Designing a minibinder for an XRE-family regulator

A phenylalanine sits in a loop at one edge of this binding site, the only aromatic residue in a patch rich in arginine and glutamine. It belongs to our target, a transcriptional regulator from Paenibacillaceae with an XRE-family helix-turn-helix domain. The structures here are all modelled, so every binding effect is a prediction rather than a measurement.

Target sequence: MFHERLKNLREERKIRQMDVASKIGIARTTYASYEQGFREPDQSTLLKIADFFKVDIDYLLGRADTPFSNPSSHDPLNDPEMQLFFKDWDKLSPERQEEVKAFMRAQLRIQEEINNHKK

Starting binder: SLPPISEASRRRIERKVERIIRRVRRKGGTEAEMYNNLWDELEKLSSKAKSEAEFLFVQEIMDEVEKALAAVQ

Folding the sequences together gives this model.
Amino acid sequence: MFHERLKNLREERKIRQMDVASKIGIARTTYASYEQGFREPDQSTLLKIADFFKVDIDYLLGRADTPFSNPSSHDPLNDPEMQLFFKDWDKLSPERQEEVKAFMRAQLRIQEEINNHKK
Amino acid sequence: SLPPISEASRRRIERKVERIIRRVRRKGGTEAEMYNNLWDELEKLSSKAKSEAEFLFVQEIMDEVEKALAAVQ
Repeated sequence: MFHERLKNLREERKIRQMDVASKIGIARTTYASYEQGFREPDQSTLLKIADFFKVDIDYLLGRADTPFSNPSSHDPLNDPEMQLFFKDWDKLSPERQEEVKAFMRAQLRIQEEINNHKK
Repeated sequence: SLPPISEASRRRIERKVERIIRRVRRKGGTEAEMYNNLWDELEKLSSKAKSEAEFLFVQEIMDEVEKALAAVQ
């Protein structure tokens, strides 16, 4: 399970084994052996892998079914400003929820306009 | 301990690699595209390895392809 999850994480991001190995500071063939299941990383390397992919270690080890036990890890809604709205989301009426979504979309469109005119 | 790759397994893998190389060359493209295609095919081959010895043999070939890719980038 660990080696399959590791390979899936890399392939989903469309990056090469060398890219991961370089960032973690190990040989490519060592990393390839982790993905195939012939070797297992030590604790220090496992932490670097989890940090690189931004997933919980429990997910990598097969102890969790989702990559994130805390929504602050990788979801766009985990942005600090988004977390403020998301944290109280269930307390909002459906009508208010739609207003928040519309506001957030408008803010993202404004940011895109700024980025497109920035030099 | 890790047993060495048998001569029969080595020859079998070498023949598969030769067929892959010919197929990649026939498809053509830039040198970088050809090495990328070769890498992808070798990765598939290594994922089907029946032993760690076979896996590592293919991985050594892939390391040479990686060096070639770096030289043409």

That phenylalanine is Phe38. The target also offers Arg16 in another loop, and Arg10, Gln17, Met18, Arg28, Thr29, Ala32, Ser33 and Gln36 in helices. The 73-residue binder meets them with its second and third helices. Each candidate is built on the best design so far and compared with it, and mutations are always in the binder.

1. Trp39 to Tyr. The tryptophan, in helix 2, lies against the target's Arg16 and Arg28. Modelled in complex with the target, the Tyr39 variant is seemingly a stronger binder, and it becomes the best design so far. Tyrosine keeps both neighbours and adds Met18, while the binder's Glu43, Ser47 and Gln59 gain hydrogen bonds to the target. The smaller ring may let the surfaces settle together while still offering arginine a flat face.

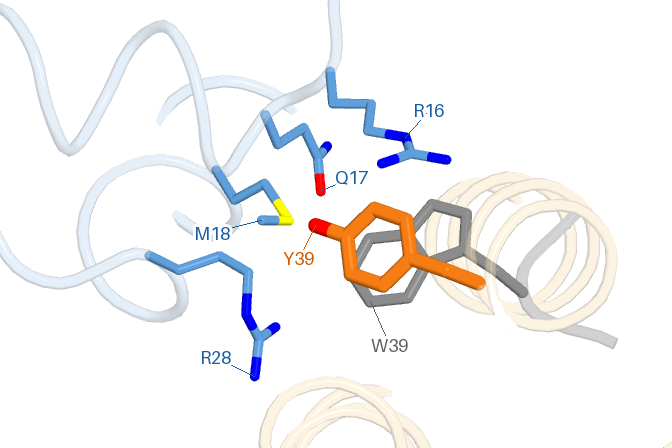
Trp39 to Tyr beside target Arg16, Gln17, Met18 and Arg28, with the old side chain gray, the new one orange and target residues blue. Dashes in these pictures mark polar contacts in a single prediction; the text counts only contacts that most of the models share.

2. Leu56 to Ile. This helix 3 leucine only grazes the target's Thr29. The variant's predicted grip loosens, so leucine stays. Isoleucine makes no lasting contact, and the new hydrogen bonds from binder Ser47 to target Lys7 and binder Gln59 to target Thr29 disappear. Isoleucine branches close to the backbone, which may disturb how the helix sits.

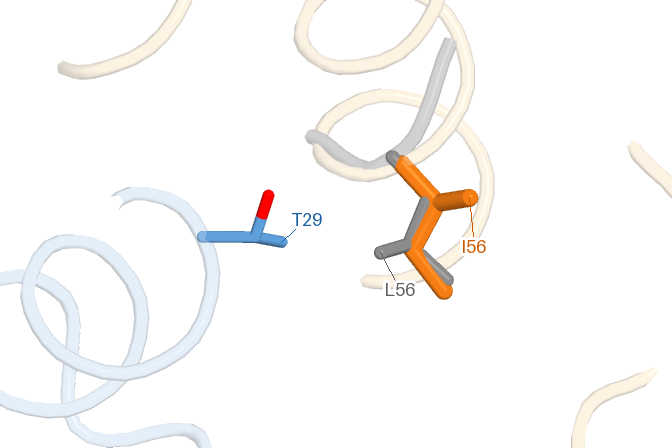
Leu56 to Ile, with target Thr29.

3. Gln59 to Met. From helix 3, the glutamine hydrogen-bonds to the target's Arg28 and Thr29 and rests on the latter. The Met59 variant brings no predicted gain or loss and is set aside. Methionine retains a backbone hydrogen bond to Arg28 and lies across Thr29 and Ala32. Nonpolar packing apparently makes up for the side-chain hydrogen bonds it gives away.

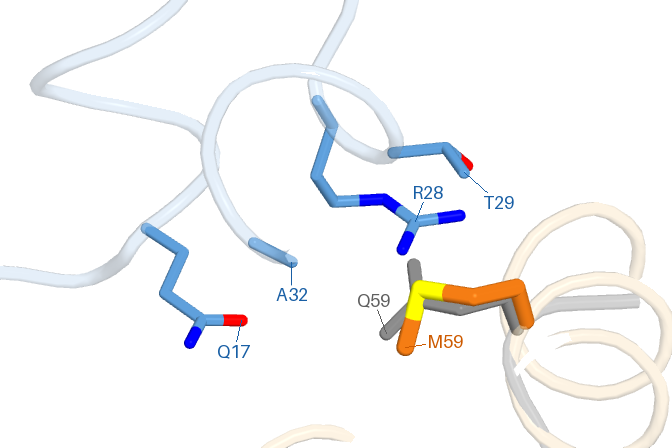
Gln59 to Met, with target Gln17, Arg28, Thr29 and Ala32.

4. Ser51 to Ala and Glu52 to Tyr. The serine, in the loop before helix 3, brushes the target's Phe38, and the glutamate leans on the same ring. The modelled complex suggests a weaker binder, and neither mutation is kept. Both new residues touch Phe38 much as before, and binder Ala49 even gains a backbone hydrogen bond to target Gln36. The contacts don't explain the decline.

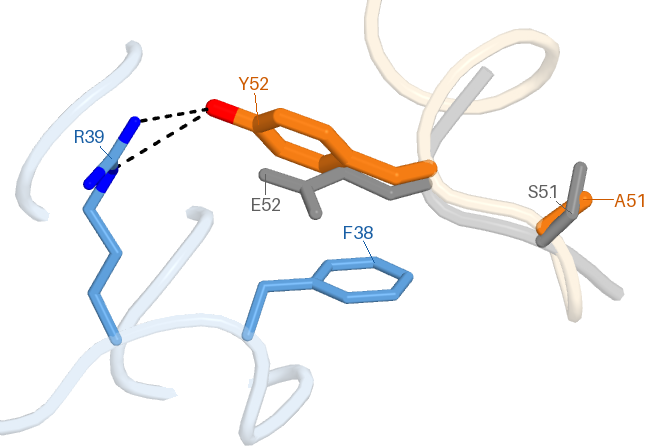
Glu52 to Tyr and Ser51 to Ala, with target Phe38 and Arg39.

5. Asp40 to Gln. The aspartate, in helix 2, forms a salt bridge with the target's Arg16. The computed grip loosens drastically, and aspartate stays. There is no reliable placement of this variant on the target. Glutamine is longer and neutral, so the likely cause is the loss of a well-positioned negative charge beside the arginine.

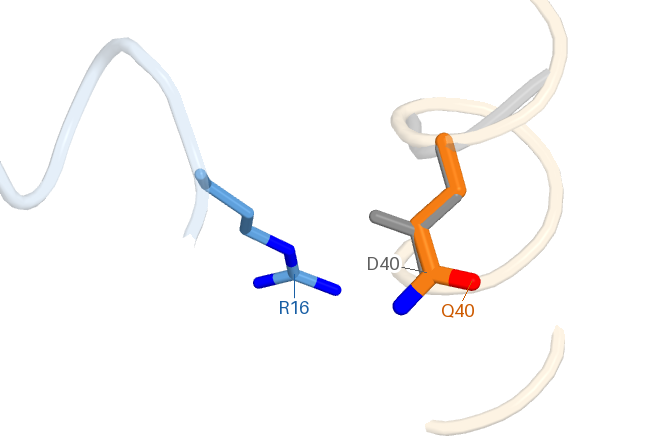
Asp40 to Gln, overlaid on the earlier design's pose, with target Arg16.

6. Asn36 to Trp and Gln59 to Met. The asparagine, in helix 2, hydrogen-bonds to the target's Arg16 and sits against it, while the glutamine bonds to Arg28 and Thr29. This variant is a keeper, predicted to bind better, and both mutations go forward. Trp36 covers Arg16 and Met18, Met59 rests on Thr29 and Ala32, and binder Tyr39 now hydrogen-bonds to Arg28. Since Met59 alone made no difference, the broad tryptophan ring is the likelier source of the gain, though the two may cooperate.

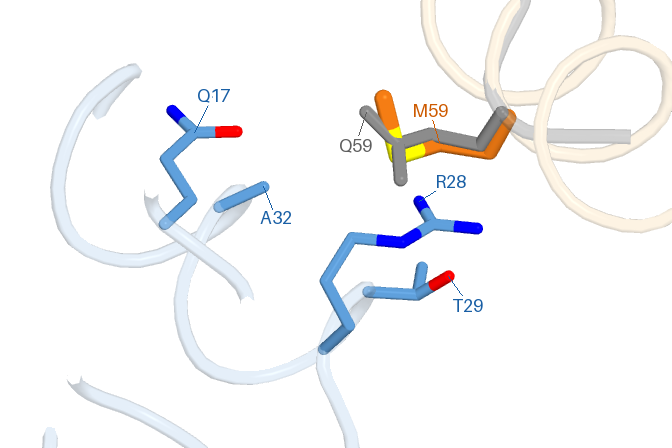
Gln59 to Met, with target Gln17, Arg28, Thr29 and Ala32.

7. Tyr39 to Leu and Ser47 to Gly. The tyrosine contacts the target's Arg16, Met18 and Arg28, and the serine, further along helix 2, makes a backbone hydrogen bond to Gln36. In the model this is a far weaker binder, so both mutations are discarded. Leu39 only skims Met18, and Gly47 is left with a faint touch on Gln36. Leucine probably cannot replace an aromatic ring between the arginines, but this candidate cannot separate the two effects.

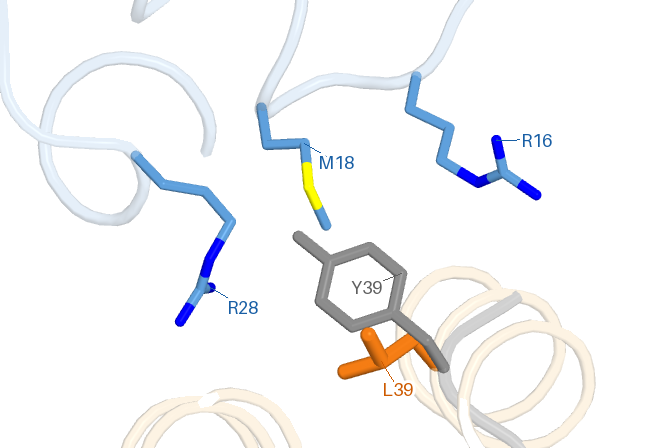
Tyr39 to Leu, with target Arg16, Met18 and Arg28.

8. Lys48 to Glu. This helix 2 lysine has no regular partner on the target. The predicted grip neither tightens nor loosens, and lysine stays. Glutamate finds no partner either, so the reversed charge is presumably too far from the target's arginines to matter.

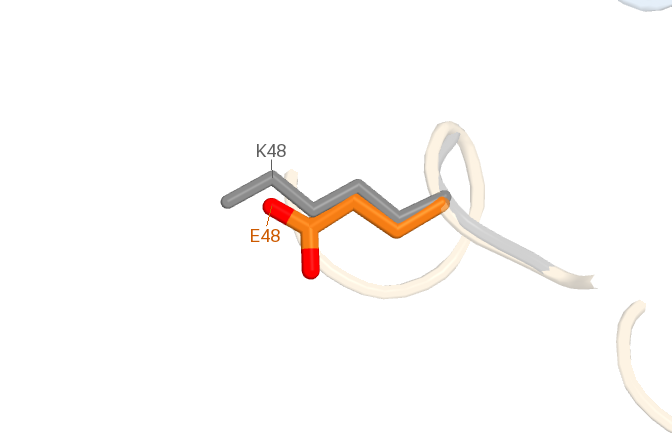
Lys48 to Glu, with the old binder overlaid on the new pose and no target residue near enough to draw.

9. Leu2 to Pro, Val24 to Ile, Ser47 to Gly and Glu66 to Leu. Leu2, in the opening loop, and Val24, in helix 1, lie away from the interface. Ser47 bonds to the target's Gln36 through the backbone, and Glu66, in helix 3, forms a salt bridge with Arg28. The variant is predicted to bind better, and all four mutations join the best design so far. Pro2 and Ile24 remain out of contact, Gly47 keeps the backbone bond, and Leu66 lightly touches Met18 and Arg28, while Tyr39 loses its hydrogen bond. No contact clearly accounts for the gain. Still, glycine is tolerated here, which points to Leu39 as the trouble in candidate 7.

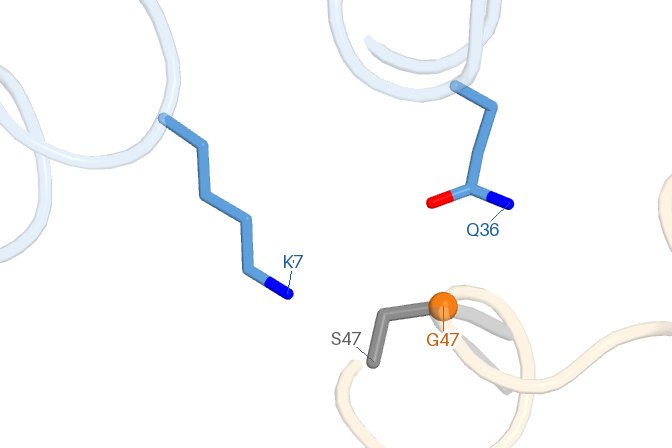
Ser47 to Gly, with target Lys7 and Gln36.

10. Glu52 to Asp and Met59 to Leu. The glutamate rests on the target's Phe38, while the methionine spans Thr29 and Ala32 and has a backbone hydrogen bond to Arg28. Modelled with the target, the variant looks like a much weaker binder and is dropped. Its position in the complex is uncertain. Both replacements have less reach, and leucine is bulkier near the backbone than methionine or glutamine, so either could spoil the fit.

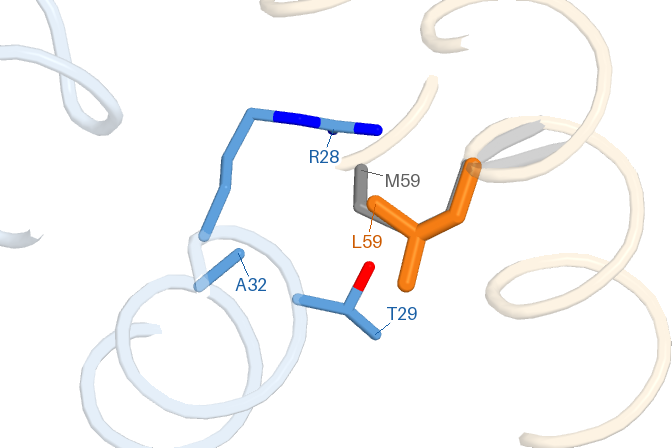
Met59 to Leu, overlaid on the earlier design's pose, with target Arg28, Thr29 and Ala32.

11. Ala70 to Glu. The alanine sits near the end of helix 3, clear of the target. The computed grip is essentially unchanged, so alanine remains. Glutamate makes no steady contact either. As at position 48, negative charge seems to earn nothing without a partner in reach.

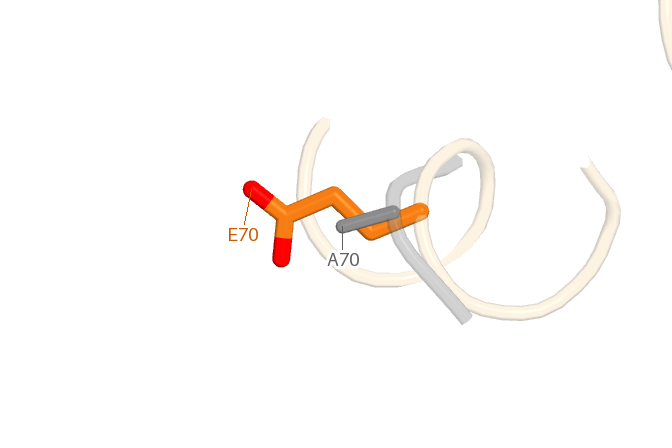
Ala70 to Glu, with no target residue close enough to show.

12. Asp40 to Thr, Ser46 to Pro, Glu52 to Pro and Phe55 to Glu. Asp40 pairs with the target's Arg16, Ser46 grazes Gln36, and Glu52 leans on Phe38. Phe55, in helix 3, nestles among Ala32, Ser33, Gln36 and Phe38. This one is dropped, with far worse predicted binding. No dependable pose emerges, and there are several plausible causes: a salt bridge is removed, prolines enter helices, and a charge replaces a well-packed ring.

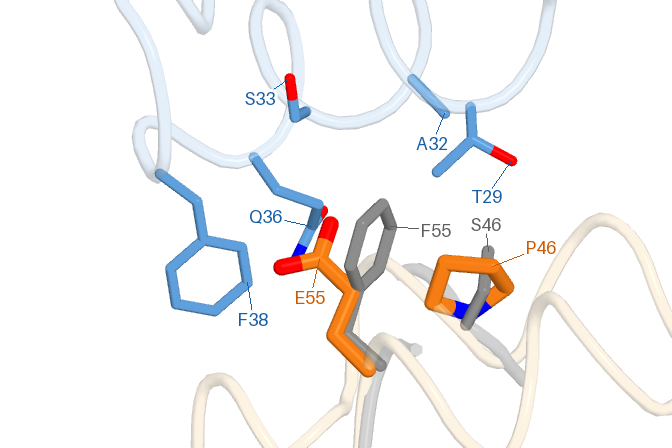
Phe55 to Glu and Ser46 to Pro, overlaid on the earlier design's pose, with target Thr29, Ala32, Ser33, Gln36 and Phe38.

13. Gly47 to Ser and Leu56 to Phe. The glycine makes the backbone hydrogen bond to the target's Gln36, and the leucine brushes Thr29. The model indicates a weaker binder, so neither mutation stays. Ser47 preserves the bond, while Phe56 leaves Thr29 and just reaches the target's Arg39. Together with candidate 2, this suggests that leucine's shape suits position 56, although the serine may share the cost.

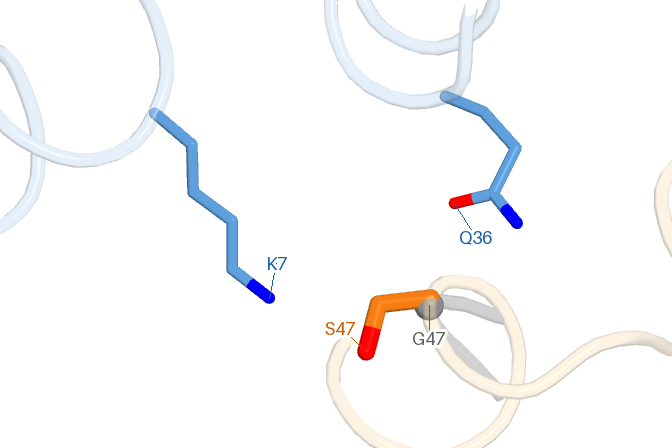
Gly47 to Ser, with target Lys7 and Gln36.

14. Trp36 to Arg. The tryptophan lies over the target's Arg16 and Met18. The predicted grip loosens sharply, and tryptophan is retained. Arginine holds no steady contact with the target. It gives up the ring's packing and brings a positive charge near Arg16, which probably repels it.

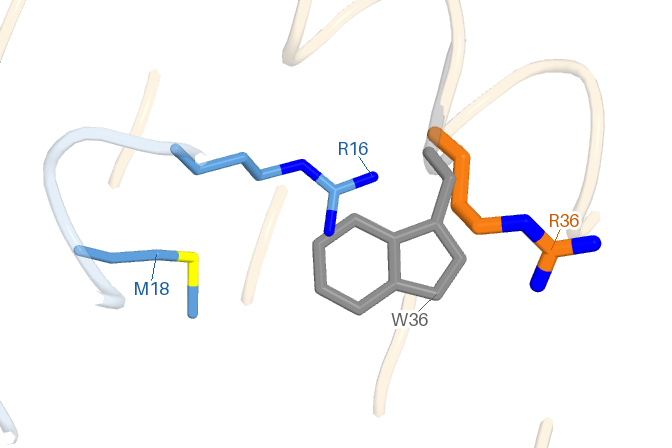
Trp36 to Arg, with target Arg16 and Met18.

15. Glu43 to Gln, Ser46 to Gly, Glu52 to Asp and Met62 to Leu. Glu43, in helix 2, sits against the target's Gln17 and hydrogen-bonds to its backbone. Ser46 skims Gln36, Glu52 rests on Phe38, and Met62, in helix 3, just touches Arg28. The variant is predicted to bind far worse and is discarded. It cannot be placed with confidence. Neutralising Glu43 may weaken its hydrogen bond, but Asp52 also featured in candidate 10, and no single mutation can be blamed.

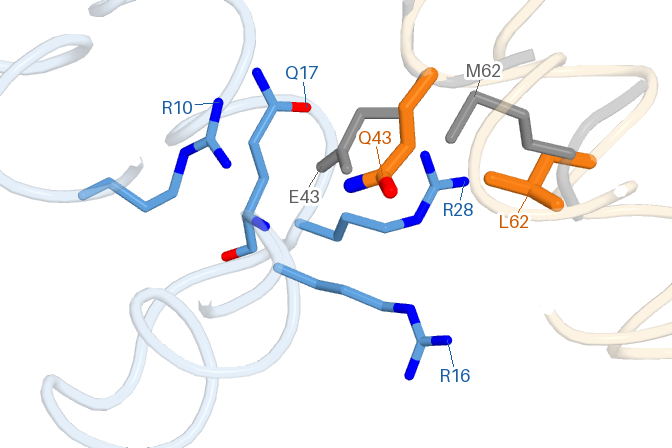
Glu43 to Gln and Met62 to Leu, overlaid on the earlier design's pose, with target Arg10, Arg16, Gln17 and Arg28.

16. Phe55 to Gln. The ring fills the space bordered by the target's Ala32, Ser33, Gln36 and Phe38. The modelled variant is seemingly a far weaker binder, so phenylalanine stays. The complex has no convincing arrangement. With only this residue changed, the likely lesson is that a flexible polar side chain cannot replace a large hydrophobic ring beside Phe38.

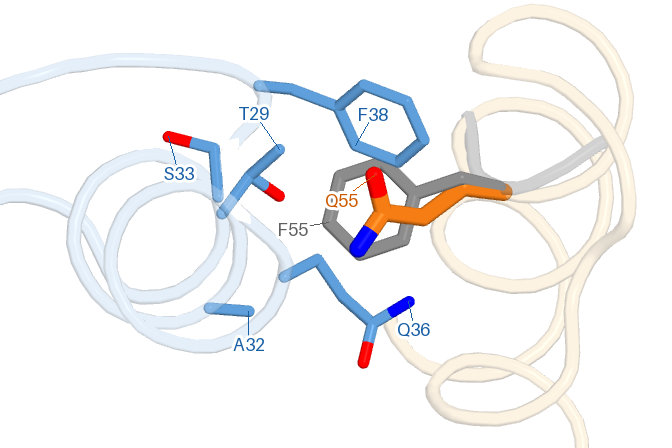
Phe55 to Gln, overlaid on the earlier design's pose, with target Thr29, Ala32, Ser33, Gln36 and Phe38.

17. Asp40 to Val, Glu43 to Asp, Glu52 to Ile and Leu66 to Gln. The three acids engage the target's Arg16, Gln17 and Phe38 respectively, and the leucine brushes Met18 and Arg28. The computed grip slackens greatly, and nothing is carried forward. No trustworthy pose is found. Losing Asp40 could be enough, judging by candidate 5, though the other mutations may contribute.

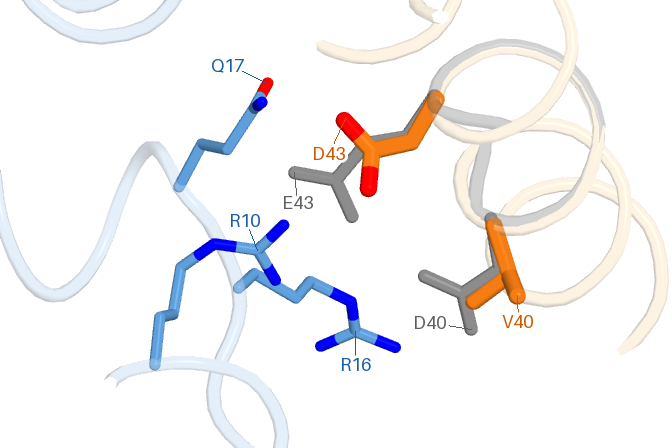
Glu43 to Asp and Asp40 to Val, overlaid on the earlier design's pose, with target Arg10, Arg16 and Gln17.

18. Leu66 to Ala. The leucine makes light contact with the target's Met18 and Arg28. The Ala66 variant is dropped, as it is predicted to bind worse. Alanine reaches neither residue, and although binder Tyr39 regains its hydrogen bond to Arg28, that does not compensate. Even slight cover from a longer side chain appears useful here.

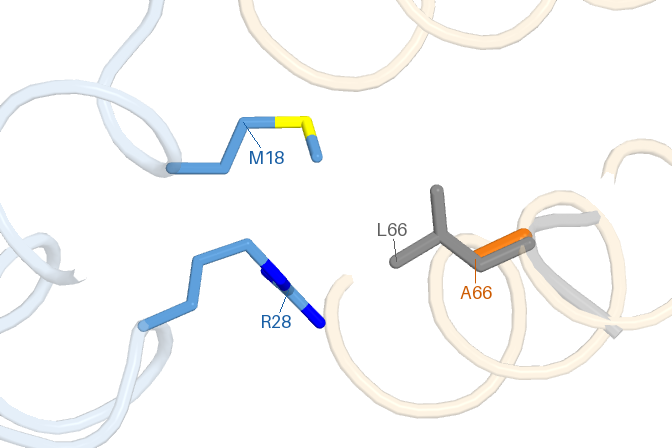
Leu66 to Ala, with target Met18 and Arg28.

The best design overall is candidate 9, which has a confidently modelled interface and is predicted to bind far better than the start. It carries Leu2 to Pro, Val24 to Ile, Asn36 to Trp, Trp39 to Tyr, Ser47 to Gly, Gln59 to Met and Glu66 to Leu.

Final binder: SPPPISEASRRRIERKVERIIRRIRRKGGTEAEMYWNLYDELEKLSGKAKSEAEFLFVMEIMDEVLKALAAVQ

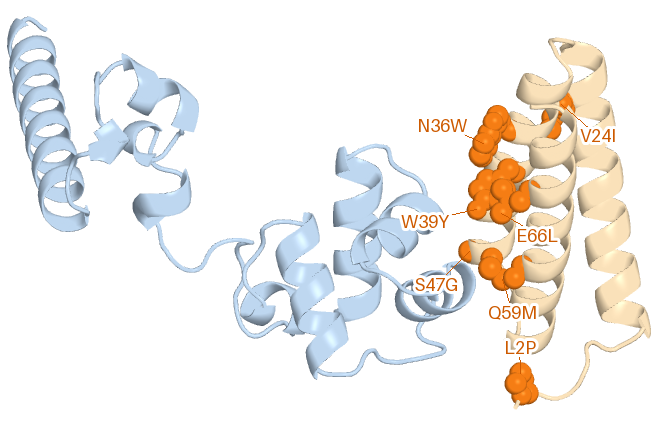
The final complex, with the target pale blue, the binder pale orange and side chains that differ from the start as orange spheres.

So what does this target want? On binder helix 2, the predictions favor aromatic rings over the target's Arg16 and Met18, with tryptophan at 36 and tyrosine at 39, plus Asp40 to pair with Arg16. On helix 3, they favor Phe55 tucked among the target's Ala32, Ser33, Gln36 and Phe38, with leucine at 56 and at 66. Methionine and glutamine both serve at 59, facing Thr29.

The favored design also keeps Glu43 at the target's Gln17, a backbone hydrogen bond from Gly47 to Gln36, Glu52 on Phe38 and Asp63 in a salt bridge with Arg28, though none of these was tested alone. The predictions argue against positive charge at 36, losing the acid at 40, a polar side chain at 55, trimming 66 to alanine and, less certainly, losing the ring at 39. Acids added at 48 or 70, out of the target's reach, bring no predicted benefit.